Student: The target is the CRISPR-associated endoribonuclease Cas2 from Alphaproteobacteria: MALFVISYDLHNQRDYPRIWQRLEELGAAKLLESLWLLDINNSTTEVRDHLKSYIDQDDSLAVIELKQGSMWATVRAMPNGINWLKQHLRS

The starting binder is a nanobody: QVQLQESGGGLVQAGGSLRLSCAVSGSDLSIKFMGWYRQAPGKQREFVASINSNGEAYYRDSVKGRFTISRDNAKNTVYLQMNSLKPEDTAVYYCNALIANIANGGRKTLYWGQGTQVTVSS

Modelled complex:
């Protein structure tokens, strides 16, 4: 199992519904407005390449793998993302 | 193990039709969504259509009204009916699926097929 942090910068509003919907369908948890957490049994590049199809050519995307046991801390983050962190990582 | 097998590609004249199929093999699968993507030479792979477990379908704008995605849950198969084909639809078409497998602890995995060539001649 692999754990990922996913973040993006969108330059056009017409693409944000597509990537948000796909992240929800993948079962990702939203932590911040443009930062999501995902557990999936794929490589970092496979996740990037899949999500790349849902953003425009001038948009940016980062996919970073989290290690088991990574520590975390948040301030006023979204509840689904906090629950994901508690389930998959220690605080 | 889990495999995705596309079929139905080929050469067709502009204005013609093709029906793609993608069958998922494996046991004890929970298929969350299935979809079609395409890649033309020198281009990035792009979303074409997807269908979730509730049967809700989504399309890229350029194929709406011409393409129809459907799934047969009993056969673990997704279809793409492609009508009114244009030369710009020429690409390798890839099937994918998000699958949770009981044998893999219920972990989600995104699987891809090997692709099927669609060529639309003008």
């Amino acid at each position: 199992m692999a754990l990922f942090v996913i973040s993006y910068d969108l330059h056009n509003q017409r693409d944000y519904p597509r990537i948000w919907q796909r992240l929800e369908e993948l079962g990702a948890a939203k932590l911040l407005e443009s930062l999501w957490l995902l557990d999936i049994n794929n490589s970092t590049t496979e996740v990037r390449d899949h999500l790349k199809s849902y953003i425009d050519q001038d948009d940016s995307l980062a996919v970073i793998e989290l290690k088991q046991g990574s520590m975390w801390a948040t301030v006023r983050a979204m509840p689904n993302g906090i629950n994901w962190l508690k389930q998959h990582l220690r605080s | 193990q889990v495999q995705l097998q596309e079929s139905g590609g080929g050469l067709v004249q502009a204005g013609g039709s093709l029906r793609l199929s993608c069958a998922v093999s494996g046991s004890d699968l929970s298929i969350k969504f299935m979809g079609w993507y395409r890649q033309a030479p020198g281009k990035q792979r792009e979303f074409v259509a997807s269908i979730n477990s509730n049967g809700e379908a989504y399309y890229r704008d350029s194929v709406k009204g011409r393409f129809t995605i459907s799934r047969d849950n009993a056969k673990n198969t997704v279809y793409l009916q492609m009508n009114s084909l244009k030369p710009e639809d020429t690409a390798v078409y890839y099937c994918n699926a998000l699958i949770a497998n009981i044998a893999n602890g219920g972990r989600k995995t995104l699987y891809w097929g090997q692709g099927t060539q669609v060529t639309v001649s003008s």

Numbering each chain sequentially, where is the site?

Tutor: It spans the target's helical residues Arg18 to Leu26 and His50 to Tyr54, plus Met1 and the strand and loop from Asp39 to Asn42. All structures and binding outcomes here are computed, not measured.

Student: Do arginine in place of Lys108, asparagine in place of Thr109 and tryptophan in place of Leu110 improve complementarity?

Tutor: No, predicted binding worsens sharply, with no reliable pose. These CDR3 residues originally hold target Asp39, Asn41 and His50. Tryptophan may be too bulky, but no mutation is isolated.

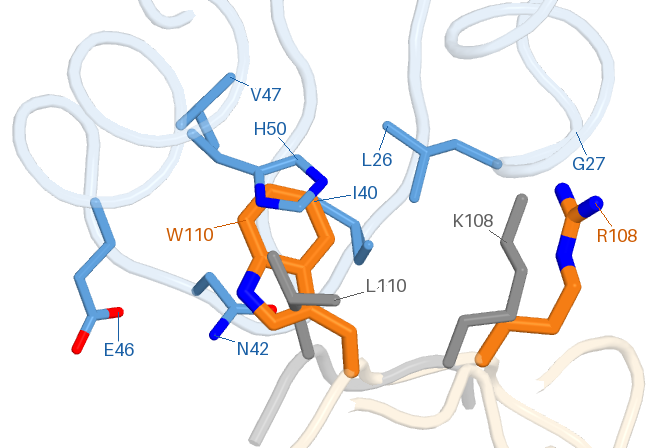
Arg108 and Trp110 near target Leu26, Ile40 and His50, with old side chains gray, new ones orange and target residues blue. In every panel, a dashed line is a polar contact in that particular model; the text counts only contacts that most of the models share.

Student: How would lysine in place of Tyr58 and serine in place of Thr109 change engagement?

Tutor: Predicted engagement is about unchanged. Lys58 keeps the hydrogen bond to target Gln21 and pairs with Glu25, while Ser109 still holds Asn41. Losses elsewhere, including the salt bridge to target Asp39, may offset the gain.

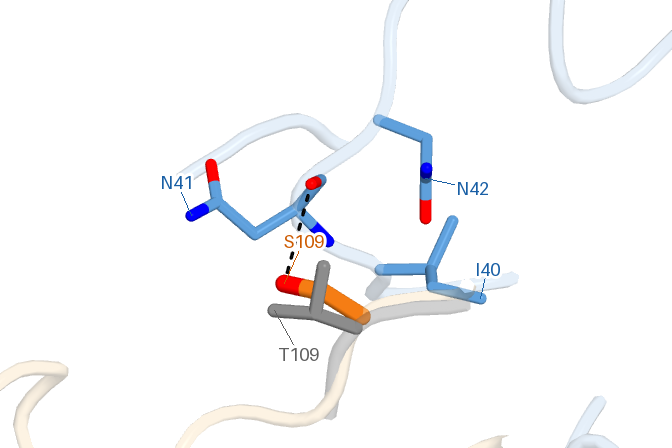
Ser109 beside target Ile40, Asn41 and Asn42.

Student: What happens with isoleucine in place of Leu98 and aspartate in place of Leu110?

Tutor: Binding likely falls steeply, and no dependable pose emerges. The leucines lie against target Leu26 and His50, respectively, where burying a charge could be costly.

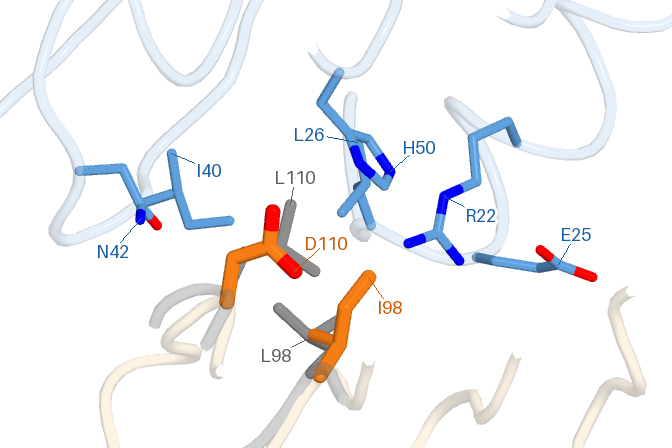
Ile98 and Asp110 near target Leu26, Ile40 and His50.

Student: Tell me whether glutamine in place of both Phe33 and Ser50 improves affinity.

Tutor: No, predicted affinity is steady. Both glutamines hydrogen-bond to target Arg22 and Glu25, perhaps compensating for the phenyl ring's lost packing against those residues and Leu26.

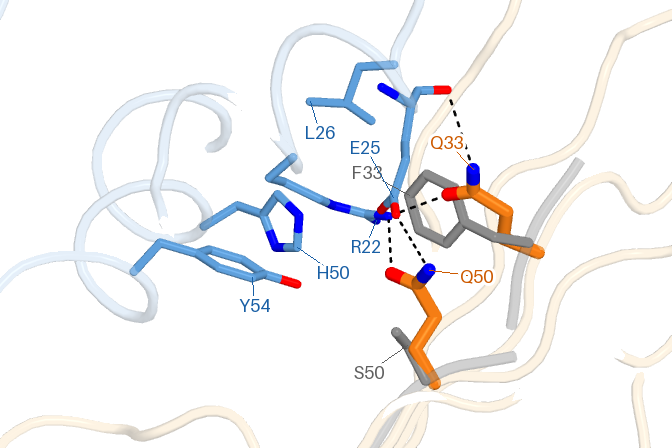
Gln33 and Gln50 near target Arg22 and Glu25.

Student: Do proline in place of Tyr58 and arginine in place of Leu110 improve the fit?

Tutor: No, modelled binding is far worse, without a credible pose. Proline cannot supply tyrosine's hydrogen bond to target Gln21 and may distort CDR2, while arginine brings charge where leucine meets target His50.

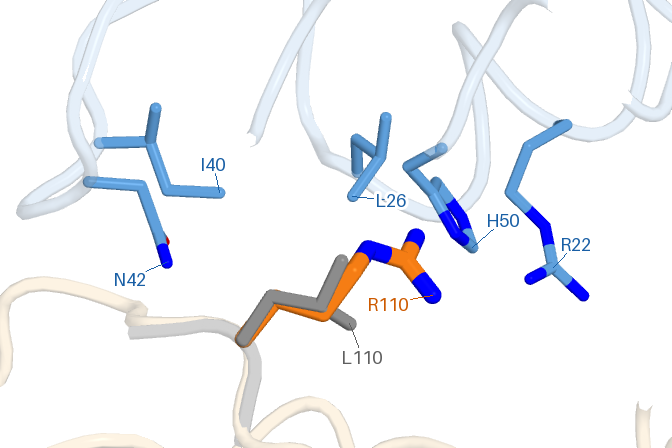
Arg110, overlaid on the earlier pose, near target Leu26, Ile40 and His50.

Student: How would tyrosine in place of Phe33 and aspartate in place of Lys108 affect engagement?

Tutor: Predicted engagement stays level. Asp108 loses the salt bridge to target Asp39, keeping only the backbone bond to Asn41. Tyr33 may compensate by hydrogen-bonding to target Arg22 and His50 while still covering Leu26.

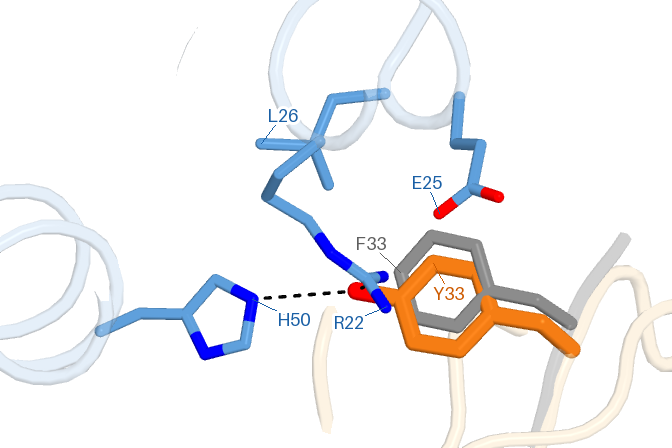
Tyr33 among target Arg22, Glu25, Leu26 and His50.

Student: What happens with leucine in place of Tyr58 and glutamine in place of Asn104?

Tutor: Binding likely stays put. Leu58 rests against target Gln21 without tyrosine's hydrogen bond, suggesting that bond is dispensable. Position 104 makes no lasting contact either way.

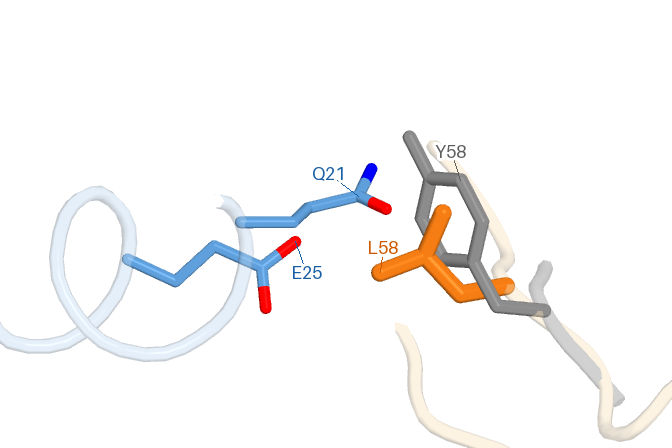
Leu58 near target Gln21 and Glu25.

Student: Do phenylalanine in place of Leu98 and isoleucine in place of Leu110 raise affinity?

Tutor: Yes, predicted affinity improves, and this becomes the current lead. Phe98 extends from target Leu26 to Ile40, and Ile110 adds both to its His50 contact. Together they seem to cover this hydrophobic patch better, although binder Asn96 loses its hydrogen bond to His50.

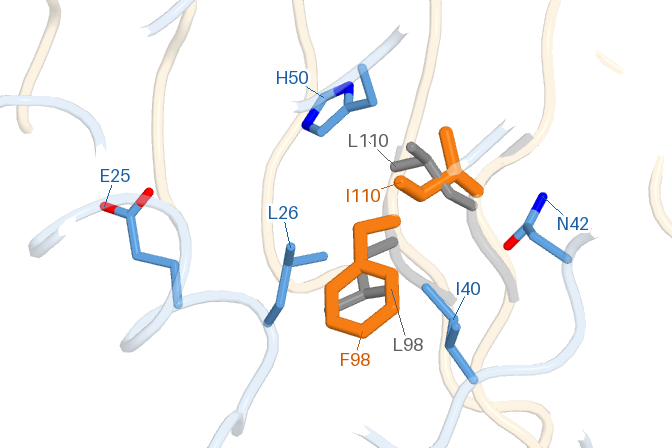
Phe98 and Ile110 against target Leu26, Ile40 and His50.

Student: Do glutamate in place of Phe33, histidine in place of Asn96 and tyrosine in place of Lys108 improve complementarity?

Tutor: No, predicted binding worsens and the pose shifts. Glu33 pairs with target Arg22 and His96 bonds to His50, but that apparently cannot replace the ring's packing and lysine's hold on target Asp39 and Asn41.

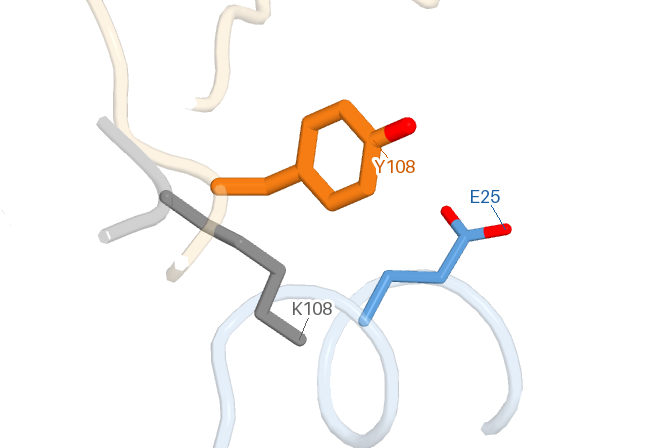
Tyr108 near target Glu25, with the old binder overlaid on the new pose.

Student: How would leucine in place of Phe33 and phenylalanine in place of Lys108 change engagement?

Tutor: Predicted engagement weakens greatly. Leu33 no longer reaches target Leu26 or His50, and Phe108 keeps only the backbone bond to Asn41. Asp108 was tolerated with the same loss, so weakening both positions together may be the problem.

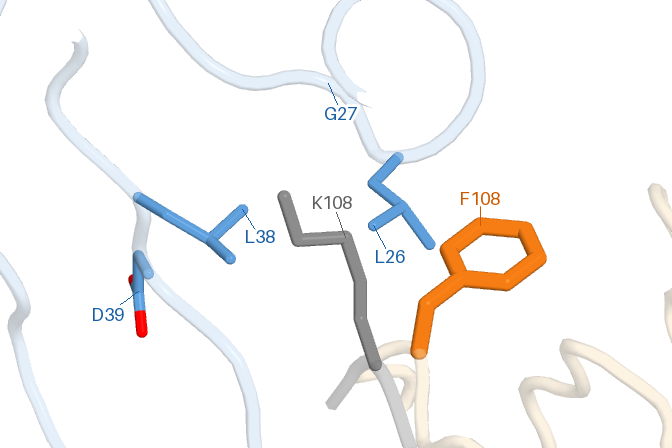
Phe108 near target Leu26 and Asp39.

Student: What happens with glutamate in place of Tyr58, leucine in place of Asn104 and arginine in place of Lys108?

Tutor: Binding likely goes up, making this the current lead. Glu58 trades target Gln21 for a salt bridge with Arg18. Arg108 keeps lysine's bonds and also touches target Met1, while Leu104 stays off the interface. Either charged residue could be responsible.

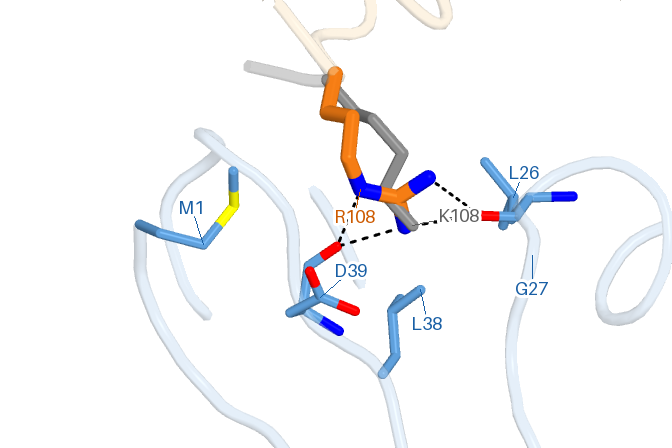
Arg108 among target Met1, Leu26 and Asp39.

Student: Tell me whether aspartate in place of Phe33 and phenylalanine in place of Thr109 improve affinity.

Tutor: No, predicted affinity drops. Asp33 pairs with target Arg22 but gives up the ring's packing and sits near Glu25, which probably repels it. Phe109, like threonine, leans on target Asn41.

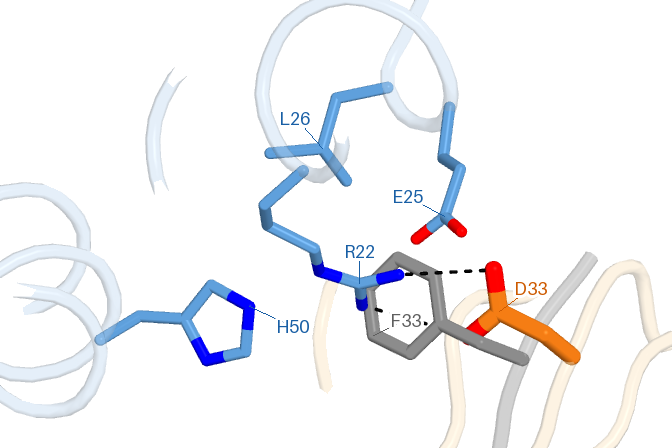
Asp33 near target Arg22 and Glu25.

Student: Do glycine in place of Lys32 and valine in place of Arg107 improve the fit?

Tutor: Yes, modelled binding improves, and this is now the current lead. Lys32 only grazes target Glu25, so glycine sacrifices little. Compact Val107 settles against target Asn41, which arginine merely brushes; that may help, though the pair cannot be separated.

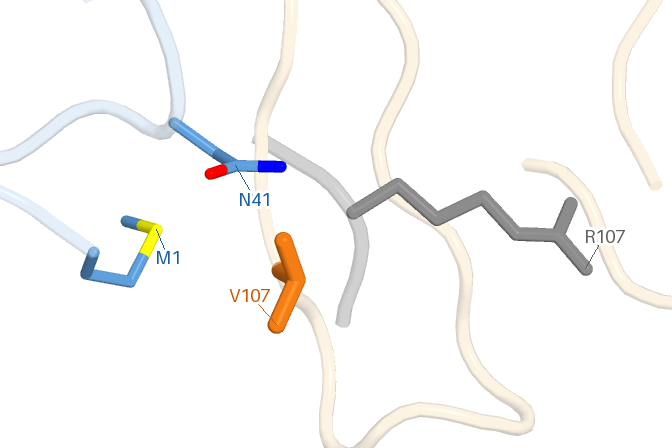
Val107 near target Met1 and Asn41.

Student: How would glycine in place of Asp28 and tyrosine in place of Glu56 affect engagement?

Tutor: Predicted engagement is much the same. Tyr56 touches target Gln21 more than glutamate does, to no evident benefit, and position 28 remains outside the interface.

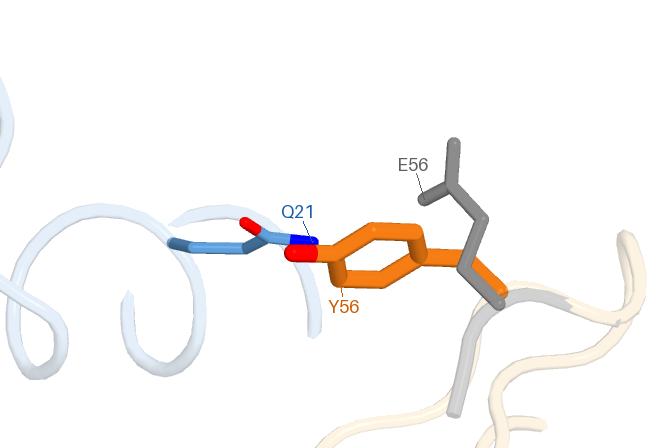
Tyr56 beside target Gln21.

Student: What happens with isoleucine in place of Leu29, tyrosine in place of Glu56 and aspartate in place of Asn101?

Tutor: Binding likely drops sharply, and the contacts don't explain why. Tyr56 only skims target Gln21, and positions 29 and 101 make no stable contact before or after. Altered loop shape is one possibility.

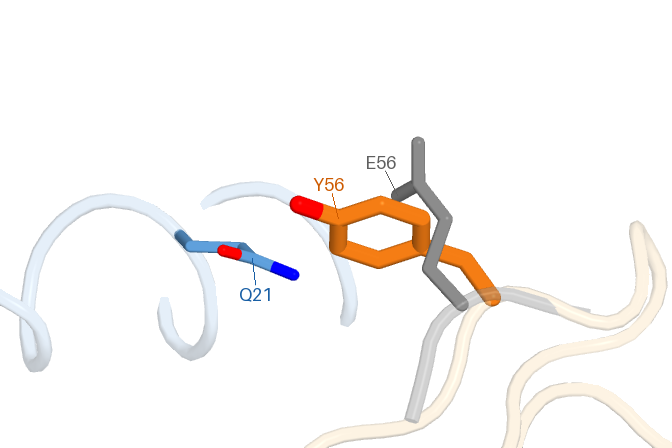
Tyr56 near target Gln21.

Student: Do arginine in place of Ser50 and asparagine in place of Val107 raise affinity?

Tutor: No, predicted affinity plunges, leaving no trustworthy pose. Ser50 hydrogen-bonds to target Arg22, which another arginine could crowd and repel. Valine's fit against target Asn41 may also be missed.

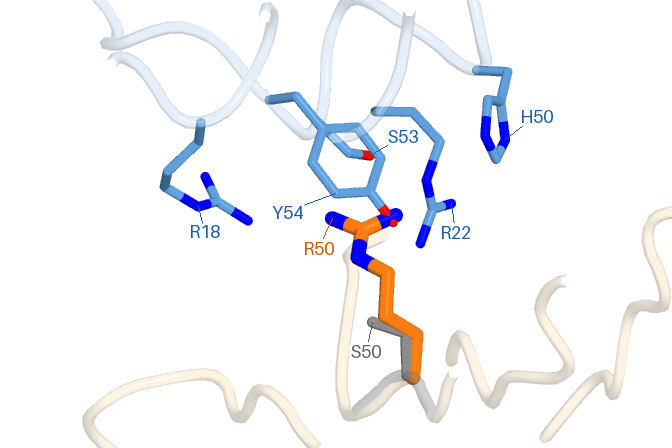
Arg50, overlaid on the earlier pose, near target Arg18, Arg22 and Tyr54.

Student: Do glutamate in place of Asn52 and isoleucine in place of Phe98 improve complementarity?

Tutor: No, predicted binding is far worse, and the pose is unresolved. Asn52 hydrogen-bonds to target Glu25, so glutamate may be repelled. Isoleucine may also cover target Leu26 and Ile40 less well than the ring.

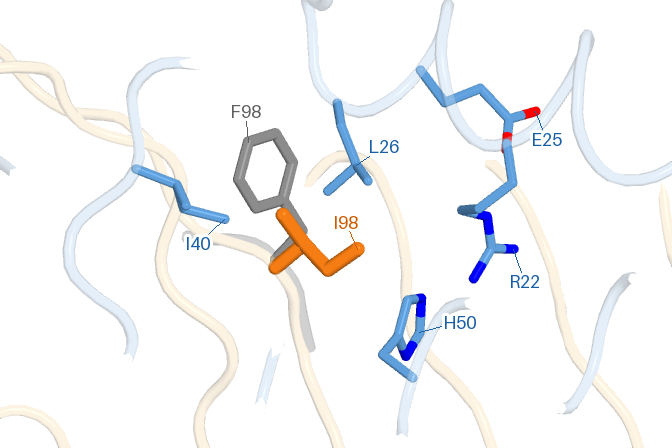
Ile98, overlaid on the earlier pose, near target Leu26 and Ile40.

Student: How would glycine in place of both Asn52 and Thr109, with isoleucine in place of Val107, change engagement?

Tutor: Predicted engagement weakens severely. Gly52 loses the bond to target Glu25, Ile107 leaves Asn41, and Gly109 gives up threonine's hydrogen bond and packing there. The losses probably add up.

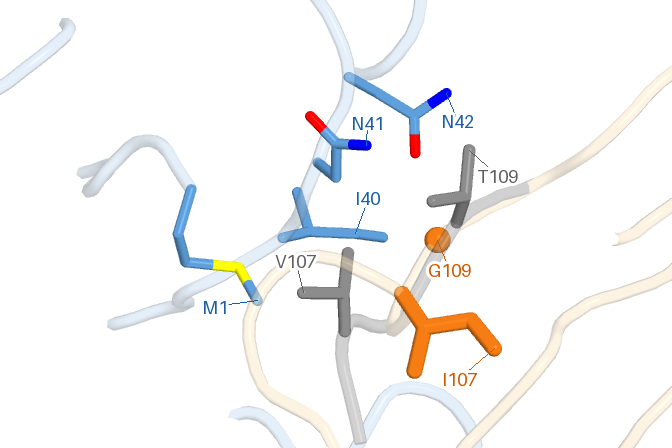
Ile107 and Gly109 near target Met1, Ile40, Asn41 and Asn42.

Student: Which design is best overall?

Tutor: The one carrying Gly32, Glu58, Phe98, Leu104, Val107, Arg108 and Ile110, predicted to bind far better than the start, with a confidently modelled interface: QVQLQESGGGLVQAGGSLRLSCAVSGSDLSIGFMGWYRQAPGKQREFVASINSNGEAEYRDSVKGRFTISRDNAKNTVYLQMNSLKPEDTAVYYCNAFIANIALGGVRTIYWGQGTQVTVSS

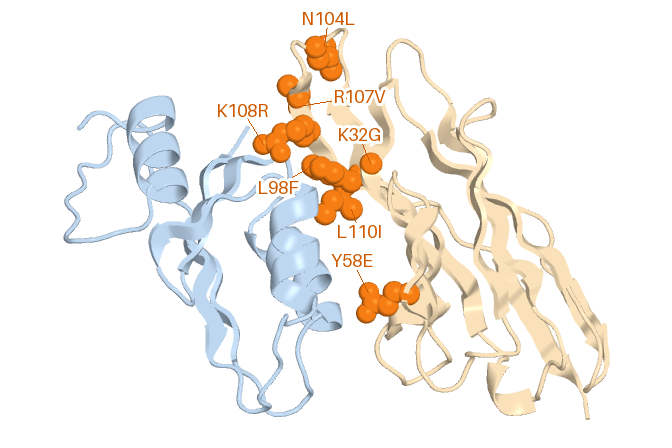
The final complex, with the target pale blue, the binder pale orange and side chains differing from the start as orange spheres.

Student: What does this target want from a binder?

Tutor: The predictions favor hydrophobic cover over target Leu26, Ile40 and His50, supplied by binder Phe98 and Ile110 with an aromatic ring at 33. Around that, they favor matched charges, with Glu58 facing target Arg18 and Arg108 facing Asp39. Small polar Ser50 and Asn52 suit target Arg22 and Glu25, and compact Val107 and Thr109 suit Asn41. Framework Tyr37 and Phe47 hold target Tyr54.

They disfavor designs with charge or great bulk at binder position 110, acids at 33 or 52, arginine at 50, isoleucine at 98, aromatics at 108, or glycines at 52 and 109. Those mutations all come with others, so each warning is an inference.